The target is a YdhG-like domain-containing protein from Bacillota.

Target sequence: MVKTTYRTIQDYVQGCDEEYRGRIQDILSICRELVPDAEEKISWGLPTFLYHGYLVQVGQCKGYIGFYPGDDAIREFQEELASYKCTKTAIHLPLHEKLPLALIRRILIFCKEYNETHD

Starting minibinder sequence: SKPLKKRPMTAQDAKDEKEAKRLFAEIMAKVEKNEDGEDAEKYAKIADAAMDLAVGPQKYHPPGTLSNLKELLKIANQ

Folding the sequences together gives this model.
Amino acid sequence: MVKTTYRTIQDYVQGCDEEYRGRIQDILSICRELVPDAEEKISWGLPTFLYHGYLVQVGQCKGYIGFYPGDDAIREFQEELASYKCTKTAIHLPLHEKLPLALIRRILIFCKEYNETHD
Amino acid sequence: SKPLKKRPMTAQDAKDEKEAKRLFAEIMAKVEKNEDGEDAEKYAKIADAAMDLAVGPQKYHPPGTLSNLKELLKIANQ
Repeated sequence: MVKTTYRTIQDYVQGCDEEYRGRIQDILSICRELVPDAEEKISWGLPTFLYHGYLVQVGQCKGYIGFYPGDDAIREFQEELASYKCTKTAIHLPLHEKLPLALIRRILIFCKEYNETHD
Repeated sequence: SKPLKKRPMTAQDAKDEKEAKRLFAEIMAKVEKNEDGEDAEKYAKIADAAMDLAVGPQKYHPPGTLSNLKELLKIANQ
């Protein structure tokens, strides 16, 4: 990302450091399973999913995966996110910890349903 | 939070978005150059702030995104 702006999510993932690649792929797979109709693109240098508006972004950061489900999702899940560092837009998923795939799935379901009812 | 009121994108909006993306890329390049150095914590905070301005459902419509990126670049260059 920082060295190169990739044109596709596939190219972005191939450019990721080895230790990030599988984790990002796991998150992308959940997005595609839950929201198969989402448009996929690179926006602001990051893998981006659109579905009735902004759905989610995800990418490699120094020492963590940045997961960007938007501020409404972060507020909705704030109790379950208490052990993660969050900014206004980001959940930091530490690189050397097990990904909380069940929580990620629940967050993405929330984002999908939110967009369907607020389009 | 409430959805932003949608409006047609103007030619000026397109120019502003292009410049904002350029500034974002410049900030992130500076972060990469410095994230393993003695000012690593400063640049981690700059990266967080830049991402909060760039990503998410309201990136283009929130007022002041371009001016905030300009200010953040000044900080990154200090």

All the structures and binding effects here are computed predictions, and none is an experimental measurement.

## Candidate 1: D52E

We begin with D52E, which is predicted to make the binder bind far worse than the starting design, our first baseline. Asp52, on the binder's second helix, hydrogen-bonds to the target's Thr87 and Thr89 and rests against its Lys88. Glutamate still reaches the threonines, but loses the Lys88 contact and a bond to the Thr89 backbone. The binder's Ser1 also lets go of target Asp72. The charge is unchanged, so I suspect the extra length. We keep aspartate.

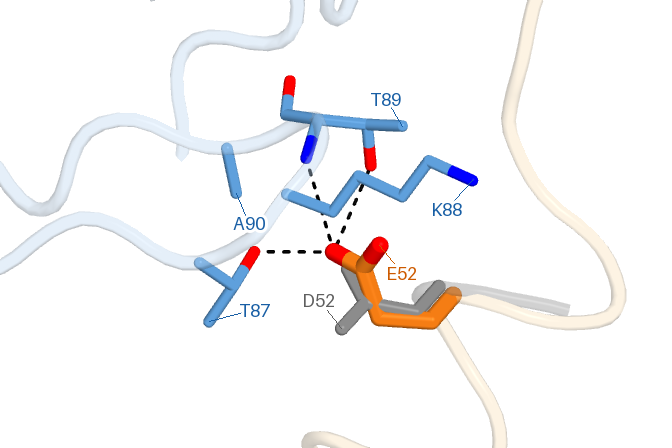
D52E beside Thr87, Lys88, Thr89 and Ala90, with the old side chain in gray, the new one in orange and these target residues in blue. Each close-up shows one of several predicted models, with close polar atoms joined by dashes; a bond that most other predictions lack is treated as absent in the text.

## Candidate 2: M28W/D48S

Once M28W/D48S is made, the binder is expected to grip far more loosely than the baseline does. Its Met28 only grazes target Val2, while its Asp48 forms a salt bridge with target Lys85 and leans on Thr87. The mutant cannot be placed reliably on the target. Losing the acid could be costly, as could adding a bulky tryptophan, but we cannot separate the two, and we keep neither.

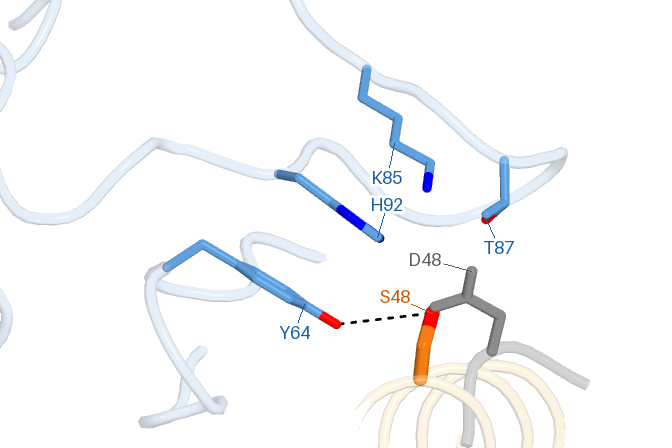
D48S near the target's Tyr64, Lys85, Thr87 and His92.

## Candidate 3: E35D

The way I read the prediction, E35D is a non-event for binding. This binder loop residue lies against target Lys62 as either acid. The binder's Asp36 loses its salt bridge to that lysine, and its Ala54 loses a backbone hydrogen bond to target Trp44, apparently at little cost. The baseline stays.

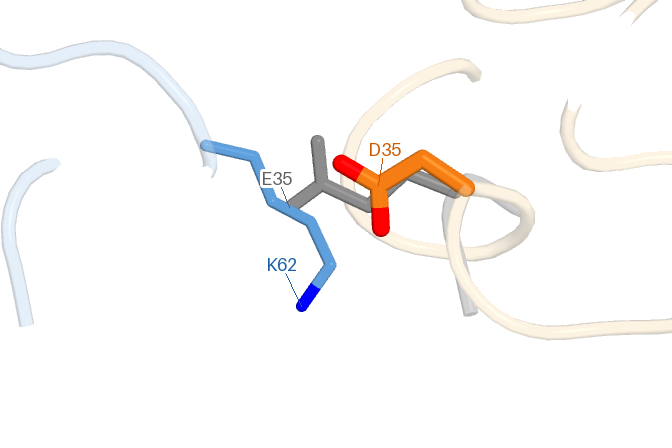
E35D next to the target's Lys62.

## Candidate 4: E32L/P62R

If E32L/P62R is made, predicted binding is far poorer. Glu32, on the binder's first helix, just brushes the target's Val2 and Lys3, and the binder's loop residue Pro62 has no lasting contact. The mutant's position on the target is uncertain, and the old contacts do not explain the drop. Removing a proline might loosen the loop, but that is a guess. Both mutations are dropped.

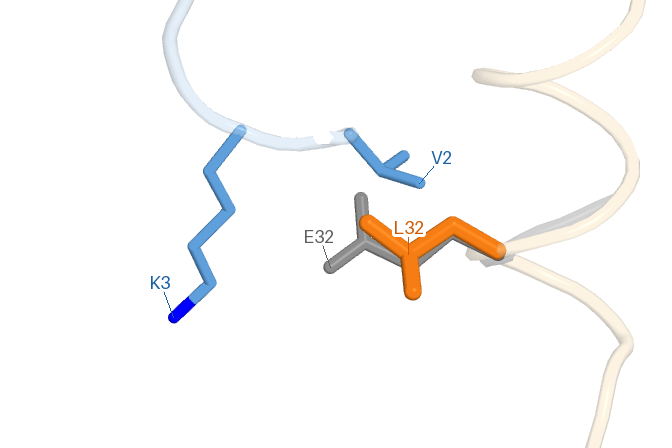
E32L, laid onto the baseline's pose, near the target's Val2 and Lys3.

## Candidate 5: L69F

Predicted binding after L69F is stronger. Leu69, on the binder's third helix, hardly reaches target Trp44, whereas phenylalanine packs against it. The larger aromatic ring plausibly covers more of the tryptophan's broad surface.

The whole binder shifts too. Its Glu32 meets target Lys3, its Asp48 hydrogen-bonds to target His92, and its Val55 trades target Gln57 for Tyr54, while the backbone bonds from its Ser1 and Ala54 disappear. L69F joins the baseline.

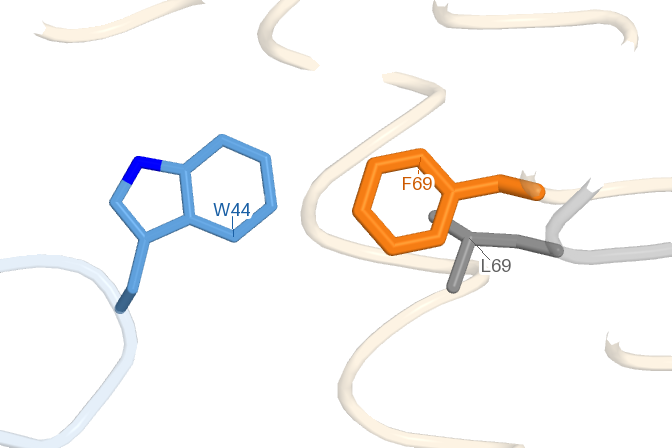
L69F beside the target's Trp44.

## Candidate 6: D52E

Modeling suggests that with D52E, now on the Phe69 baseline, the binder loses affinity. This time glutamate preserves the hydrogen bonds to target Thr87 and Thr89 and to the backbone of Lys88 and Thr89. Its neighbors rearrange, though. The binder's Asp48 loses target His92, its Val55 moves from target Tyr54 to Gln57 and Tyr68, and its Pro57 replaces its Gln58 against Tyr54. I infer that the longer side chain nudges the helix. Asp52 stays.

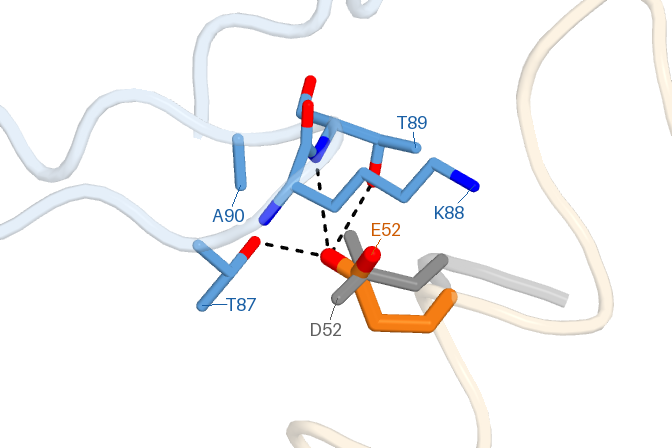
D52E among the target's Thr87, Lys88, Thr89 and Ala90.

## Candidate 7: S67A

S67A leaves the binder binding no differently in the model. Neither serine nor alanine at this spot on the third helix keeps contact with the target, so the hydroxyl seems dispensable. We do not carry it forward.

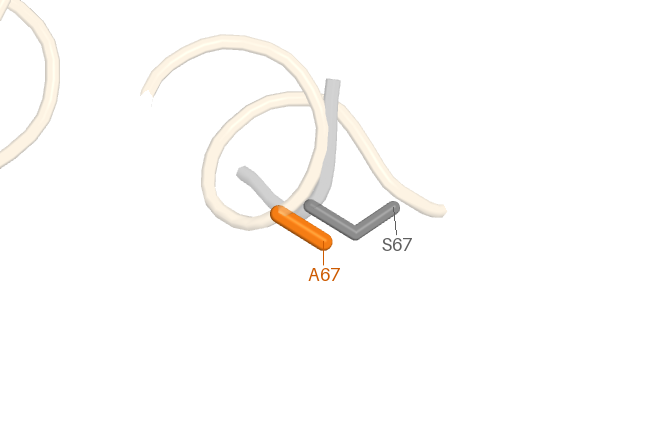
S67A, with no target residue near enough to be drawn.

## Candidate 8: A44E/G56L

Once A44E/G56L is made, the binder is predicted to grip more tightly than the baseline does. Its Ala44 and Gly56, both on the second helix, have no steady partner in the baseline. Now Glu44 forms a salt bridge with target Lys85, and Leu56 settles against target Lys88 and Thr89. One adds a complementary charge and the other adds nonpolar surface, so either or both could be responsible. The pair enters the baseline.

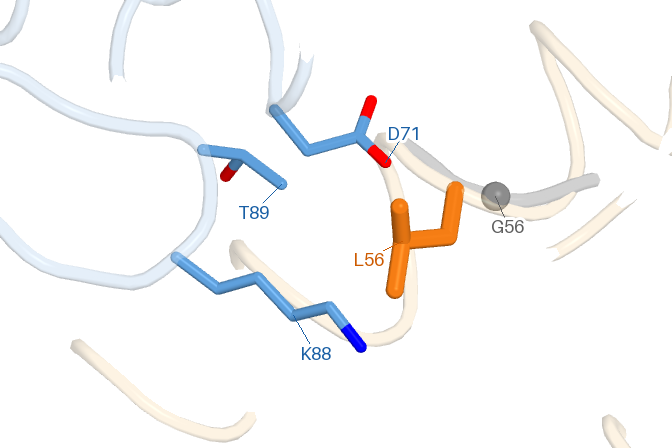
G56L near the target's Asp71, Lys88 and Thr89.

## Candidate 9: K74E

As I see it, K74E makes no real difference to predicted binding. It reverses a charge on the binder's third helix, but neither side chain engages the target, which probably explains the indifference. The baseline keeps Lys74.

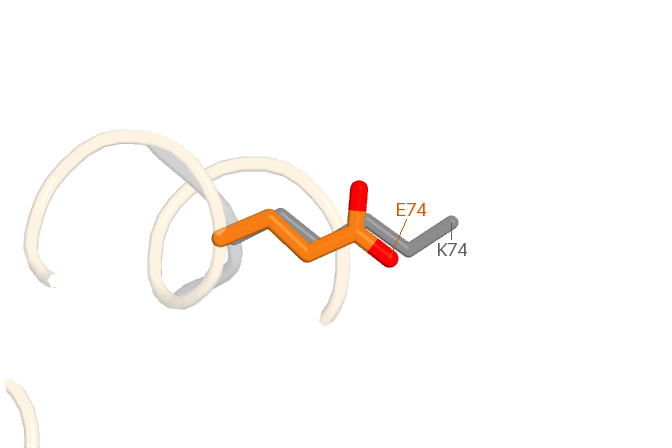
K74E, with no target residue close enough to show.

## Candidate 10: E35R/D52S

If we make E35R/D52S, binding is expected to be much poorer. The binder's Ser52 still hydrogen-bonds to target Thr87 and Thr89, but loses the backbone of Lys88 and Thr89, and neither it nor the binder's Leu56 now lies against Lys88. The binder's Arg35 swaps packing against target Lys62 for a backbone hydrogen bond. Elsewhere, its Asp48 gains a bond to target Tyr64 and its Glu17 leaves target Trp44.

Serine may be too short, or arginine unwelcome beside a lysine. We keep neither.

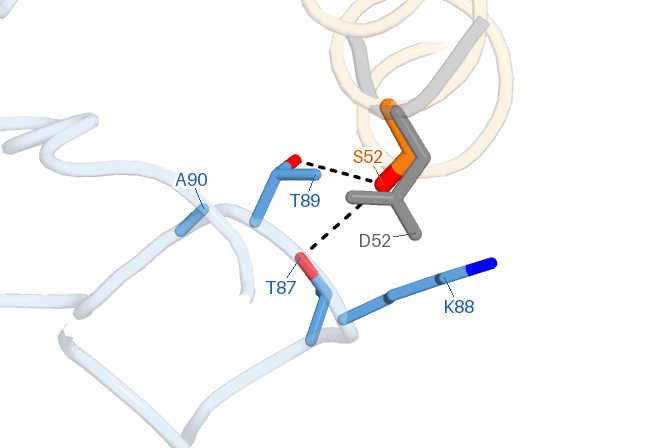
D52S beside the target's Thr87, Lys88, Thr89 and Ala90.

## Candidate 11: I46V/A54I

Computed binding after I46V/A54I is weaker. Binder position 46 stays clear of the target, and position 54 touches target Trp44 before and after. However, the binder's Glu17 loses Trp44, and its Asp52 loses the bond to target Lys88's backbone. Isoleucine might crowd the tryptophan, or trimming residue 46 might disturb the binder's own packing. The baseline is unchanged.

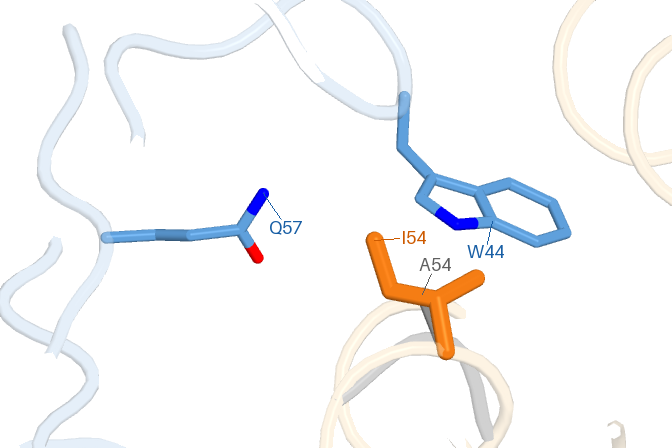
A54I near the target's Trp44 and Gln57.

## Candidate 12: E32Q/Y60D

Modeling suggests that with E32Q/Y60D the binder retains its affinity. Its Glu32 has a salt bridge to target Lys3, whereas Gln32 rests on that lysine and bonds to the backbone of target Met1. Its Tyr60 hydrogen-bonds to target Asp71 and Asp72, whereas Asp60 finds no stable partner. Other contacts come and go, so the tyrosine's bonds may be either dispensable or compensated. We stay with the baseline.

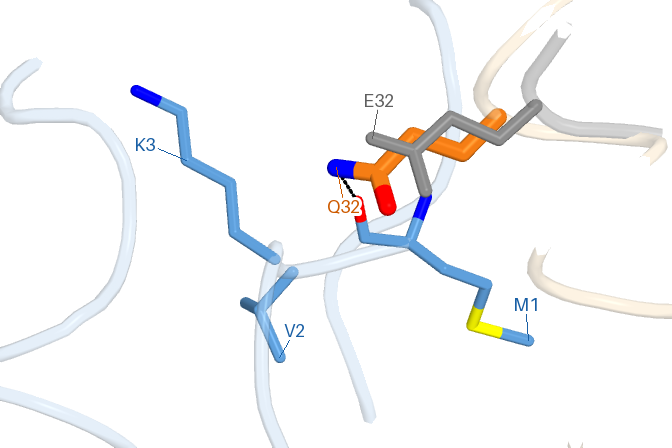
E32Q beside the target's Met1, Val2 and Lys3.

## Candidate 13: D52N/A54Y

D52N/A54Y makes the binder bind far worse, according to the prediction. In the baseline, its Asp52 bonds to the target's Thr87 to Thr89 loop and its Ala54 sits against target Trp44. No trustworthy arrangement emerges for the mutant, so we have no new contacts to read. Tyrosine may be too big for the alanine's space, but an acid is removed at the same time. Neither mutation is kept.

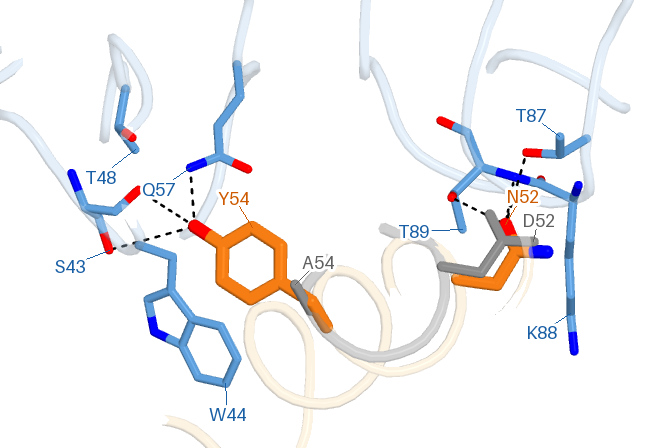
D52N/A54Y with the target's Ser43, Trp44, Thr48, Gln57, Thr87, Lys88 and Thr89.

## Candidate 14: L56Q/Y60R

With L56Q/Y60R in place, the modeled grip is looser than the baseline's. The binder's Gln56 gives up leucine's packing against target Lys88 and Thr89 for a hydrogen bond to Asp71. Its Arg60 forms salt bridges with target Asp71 and Asp72, but also comes close to target Arg75, and its Glu17 slips off target Trp44. Repulsion between the arginines, lost packing, or both may outweigh the new bonds. We set the pair aside.

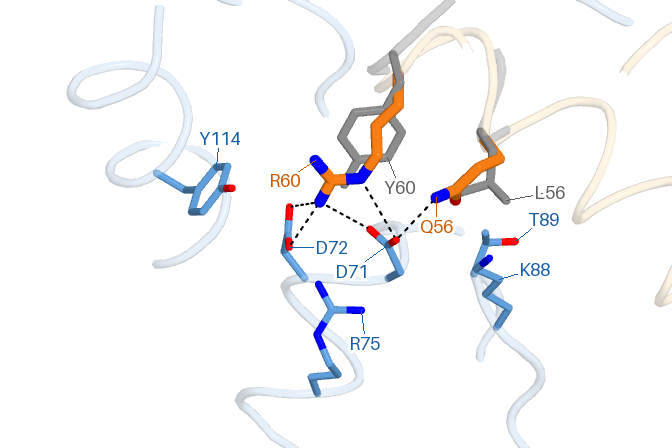
L56Q/Y60R among the target's Asp71, Asp72, Arg75, Lys88, Thr89 and Tyr114.

## Candidate 15: E35D/Y60R

I read E35D/Y60R as a loss for predicted binding. The binder's Asp35 stays against target Lys62, and its Arg60 again pairs with target Asp71 and Asp72 while approaching Arg75. Its Lys59 loses a salt bridge to Asp72, its Asp36 loses one to Lys62, and its Glu17 leaves target Trp44.

Since E35D alone is neutral on an earlier baseline, suspicion falls on the arginine, which may compete with Lys59 as well as meeting a like charge. The baseline holds.

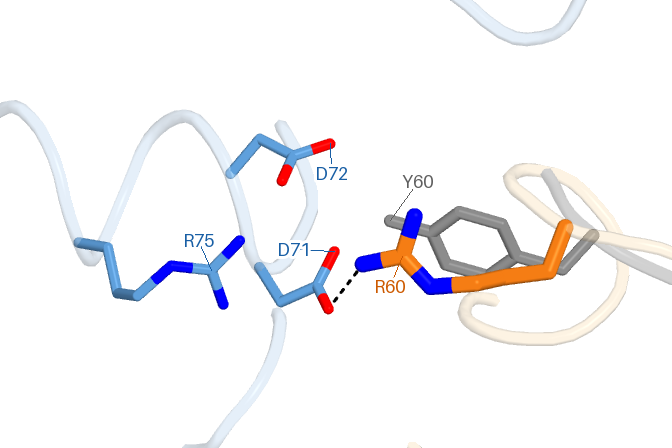
Y60R near the target's Asp71, Asp72 and Arg75.

## Candidate 16: A54V/P57W

If A54V/P57W is made, binding is expected to be better. The binder's Val54 maintains alanine's contact with target Trp44. Its Pro57 has no steady contact in the baseline, but Trp57 reaches that same tryptophan, while the binder's Glu17 withdraws from it. Fuller nonpolar enclosure of Trp44 is a plausible reason, and replacing proline may also suit the helix. Neither mutation is tested alone, and both join the baseline.

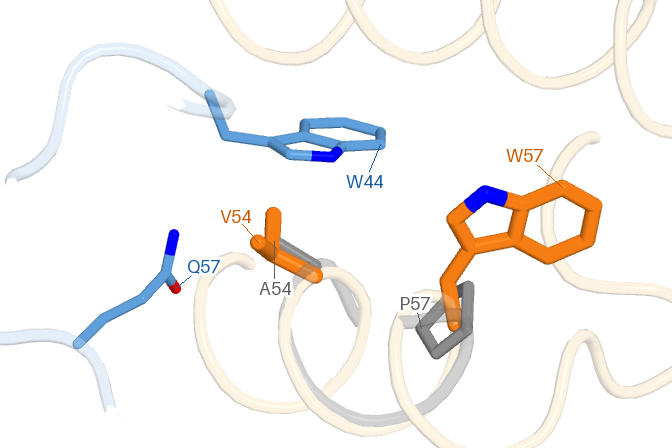
A54V/P57W beside the target's Trp44 and Gln57.

## Candidate 17: A20V/D52N

Modeled binding after A20V/D52N is about the same. The binder's Val20 touches target Trp44 as alanine does, while its Glu17 regains that ring and its Phe69 loses it. Asn52 reproduces aspartate's contacts with target Thr87, Lys88 and Thr89.

This suggests that length and hydrogen bonding matter more than charge at position 52. It also points to the tyrosine as the likelier trouble in D52N/A54Y, although the baselines differ. We adopt neither mutation.

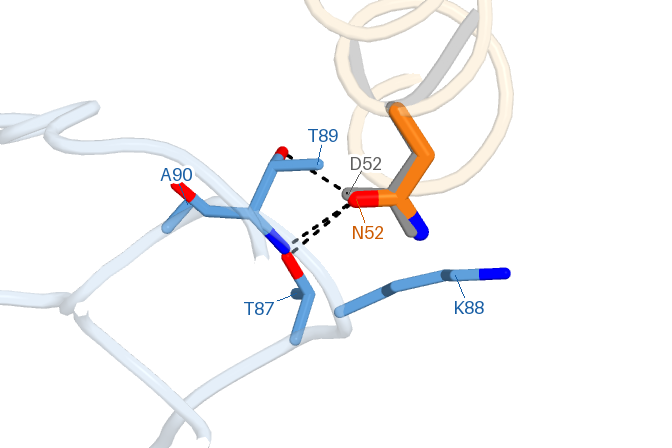
D52N with the target's Thr87, Lys88, Thr89 and Ala90.

## Candidate 18: D36S/K59R

The model suggests that affinity is retained upon D36S/K59R. The binder's Ser36 replaces a salt bridge to target Lys62 with a hydrogen bond. Its Arg59, like the lysine, lies against target Tyr54 and pairs with Asp71 and Asp72. Each seems an adequate stand-in, and the baseline stays as it is.

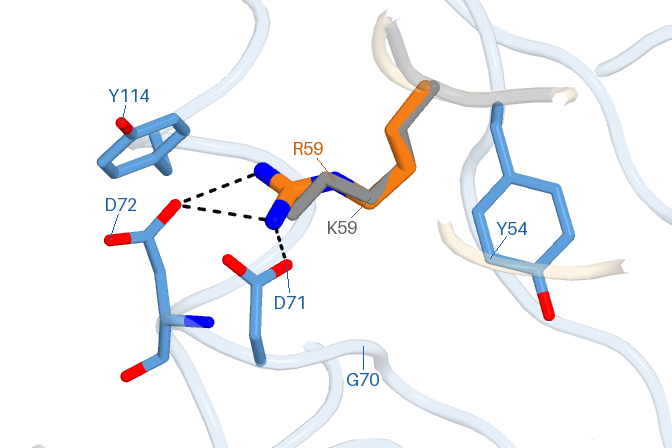
K59R among the target's Tyr54, Gly70, Asp71, Asp72 and Tyr114.

## Candidate 19: A20G/E35D

A20G/E35D is predicted to leave binding essentially unchanged. Without alanine's methyl group, the binder's Gly20 only skims target Trp44, though its Glu17 returns to that ring and may compensate. Its Asp35 keeps the contact with target Lys62. Neither mutation is carried forward.

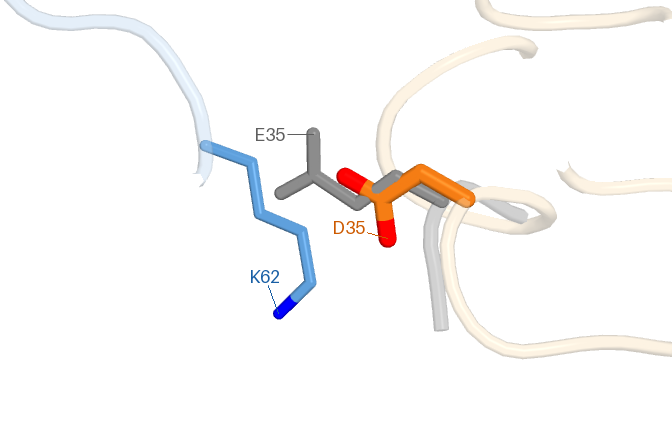
E35D beside the target's Lys62.

## What this target wants

The best design overall is candidate 16, which carries A44E/A54V/G56L/P57W/L69F. It is predicted to bind far better than the starting design, and its interface is modeled with confidence.

Final sequence: SKPLKKRPMTAQDAKDEKEAKRLFAEIMAKVEKNEDGEDAEKYEKIADAAMDLVVLWQKYHPPGTLSNFKELLKIANQ

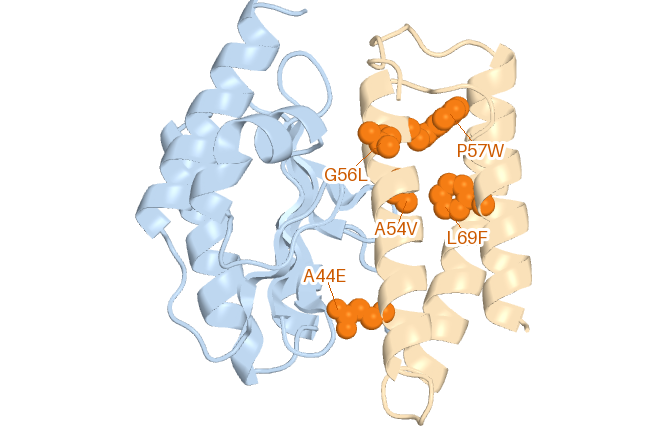
The whole final complex, with the target in pale blue, the binder in pale orange and the side chains that differ from the start as orange spheres.

The predictions favor a nonpolar cradle around the target's Trp44, built from the binder's Ala20, Lys21, Phe24, Val54, Trp57 and Phe69. The aromatic ring at 69 has the cleanest support, since it is tested alone. Position 54 seems to want something small, as alanine and valine fit, while candidates with isoleucine or tyrosine fare worse.

The binder's second helix carries most of the rest. At 52, the predictions favor aspartate, or the similarly sized asparagine, to bond with the target's Thr87 to Thr89 loop. They disfavor the longer glutamate and possibly the shorter serine. The favored design also has acids at 44 and 48 facing target Lys85 and His92, leucine at 56 against target Lys88 and Thr89, and nonpolar Met51 and Val55 over target Tyr68. Its Gln58 hydrogen-bonds to target Ser43 and Gln57.

Opposite the target's Asp71 and Asp72, the predictions accept lysine or arginine at binder position 59, but argue against arginine at 60, close to target Arg75. They tolerate modest changes in the binder's loop at 35 and 36, and show no benefit from the mutations at 67 and 74, which do not engage the target.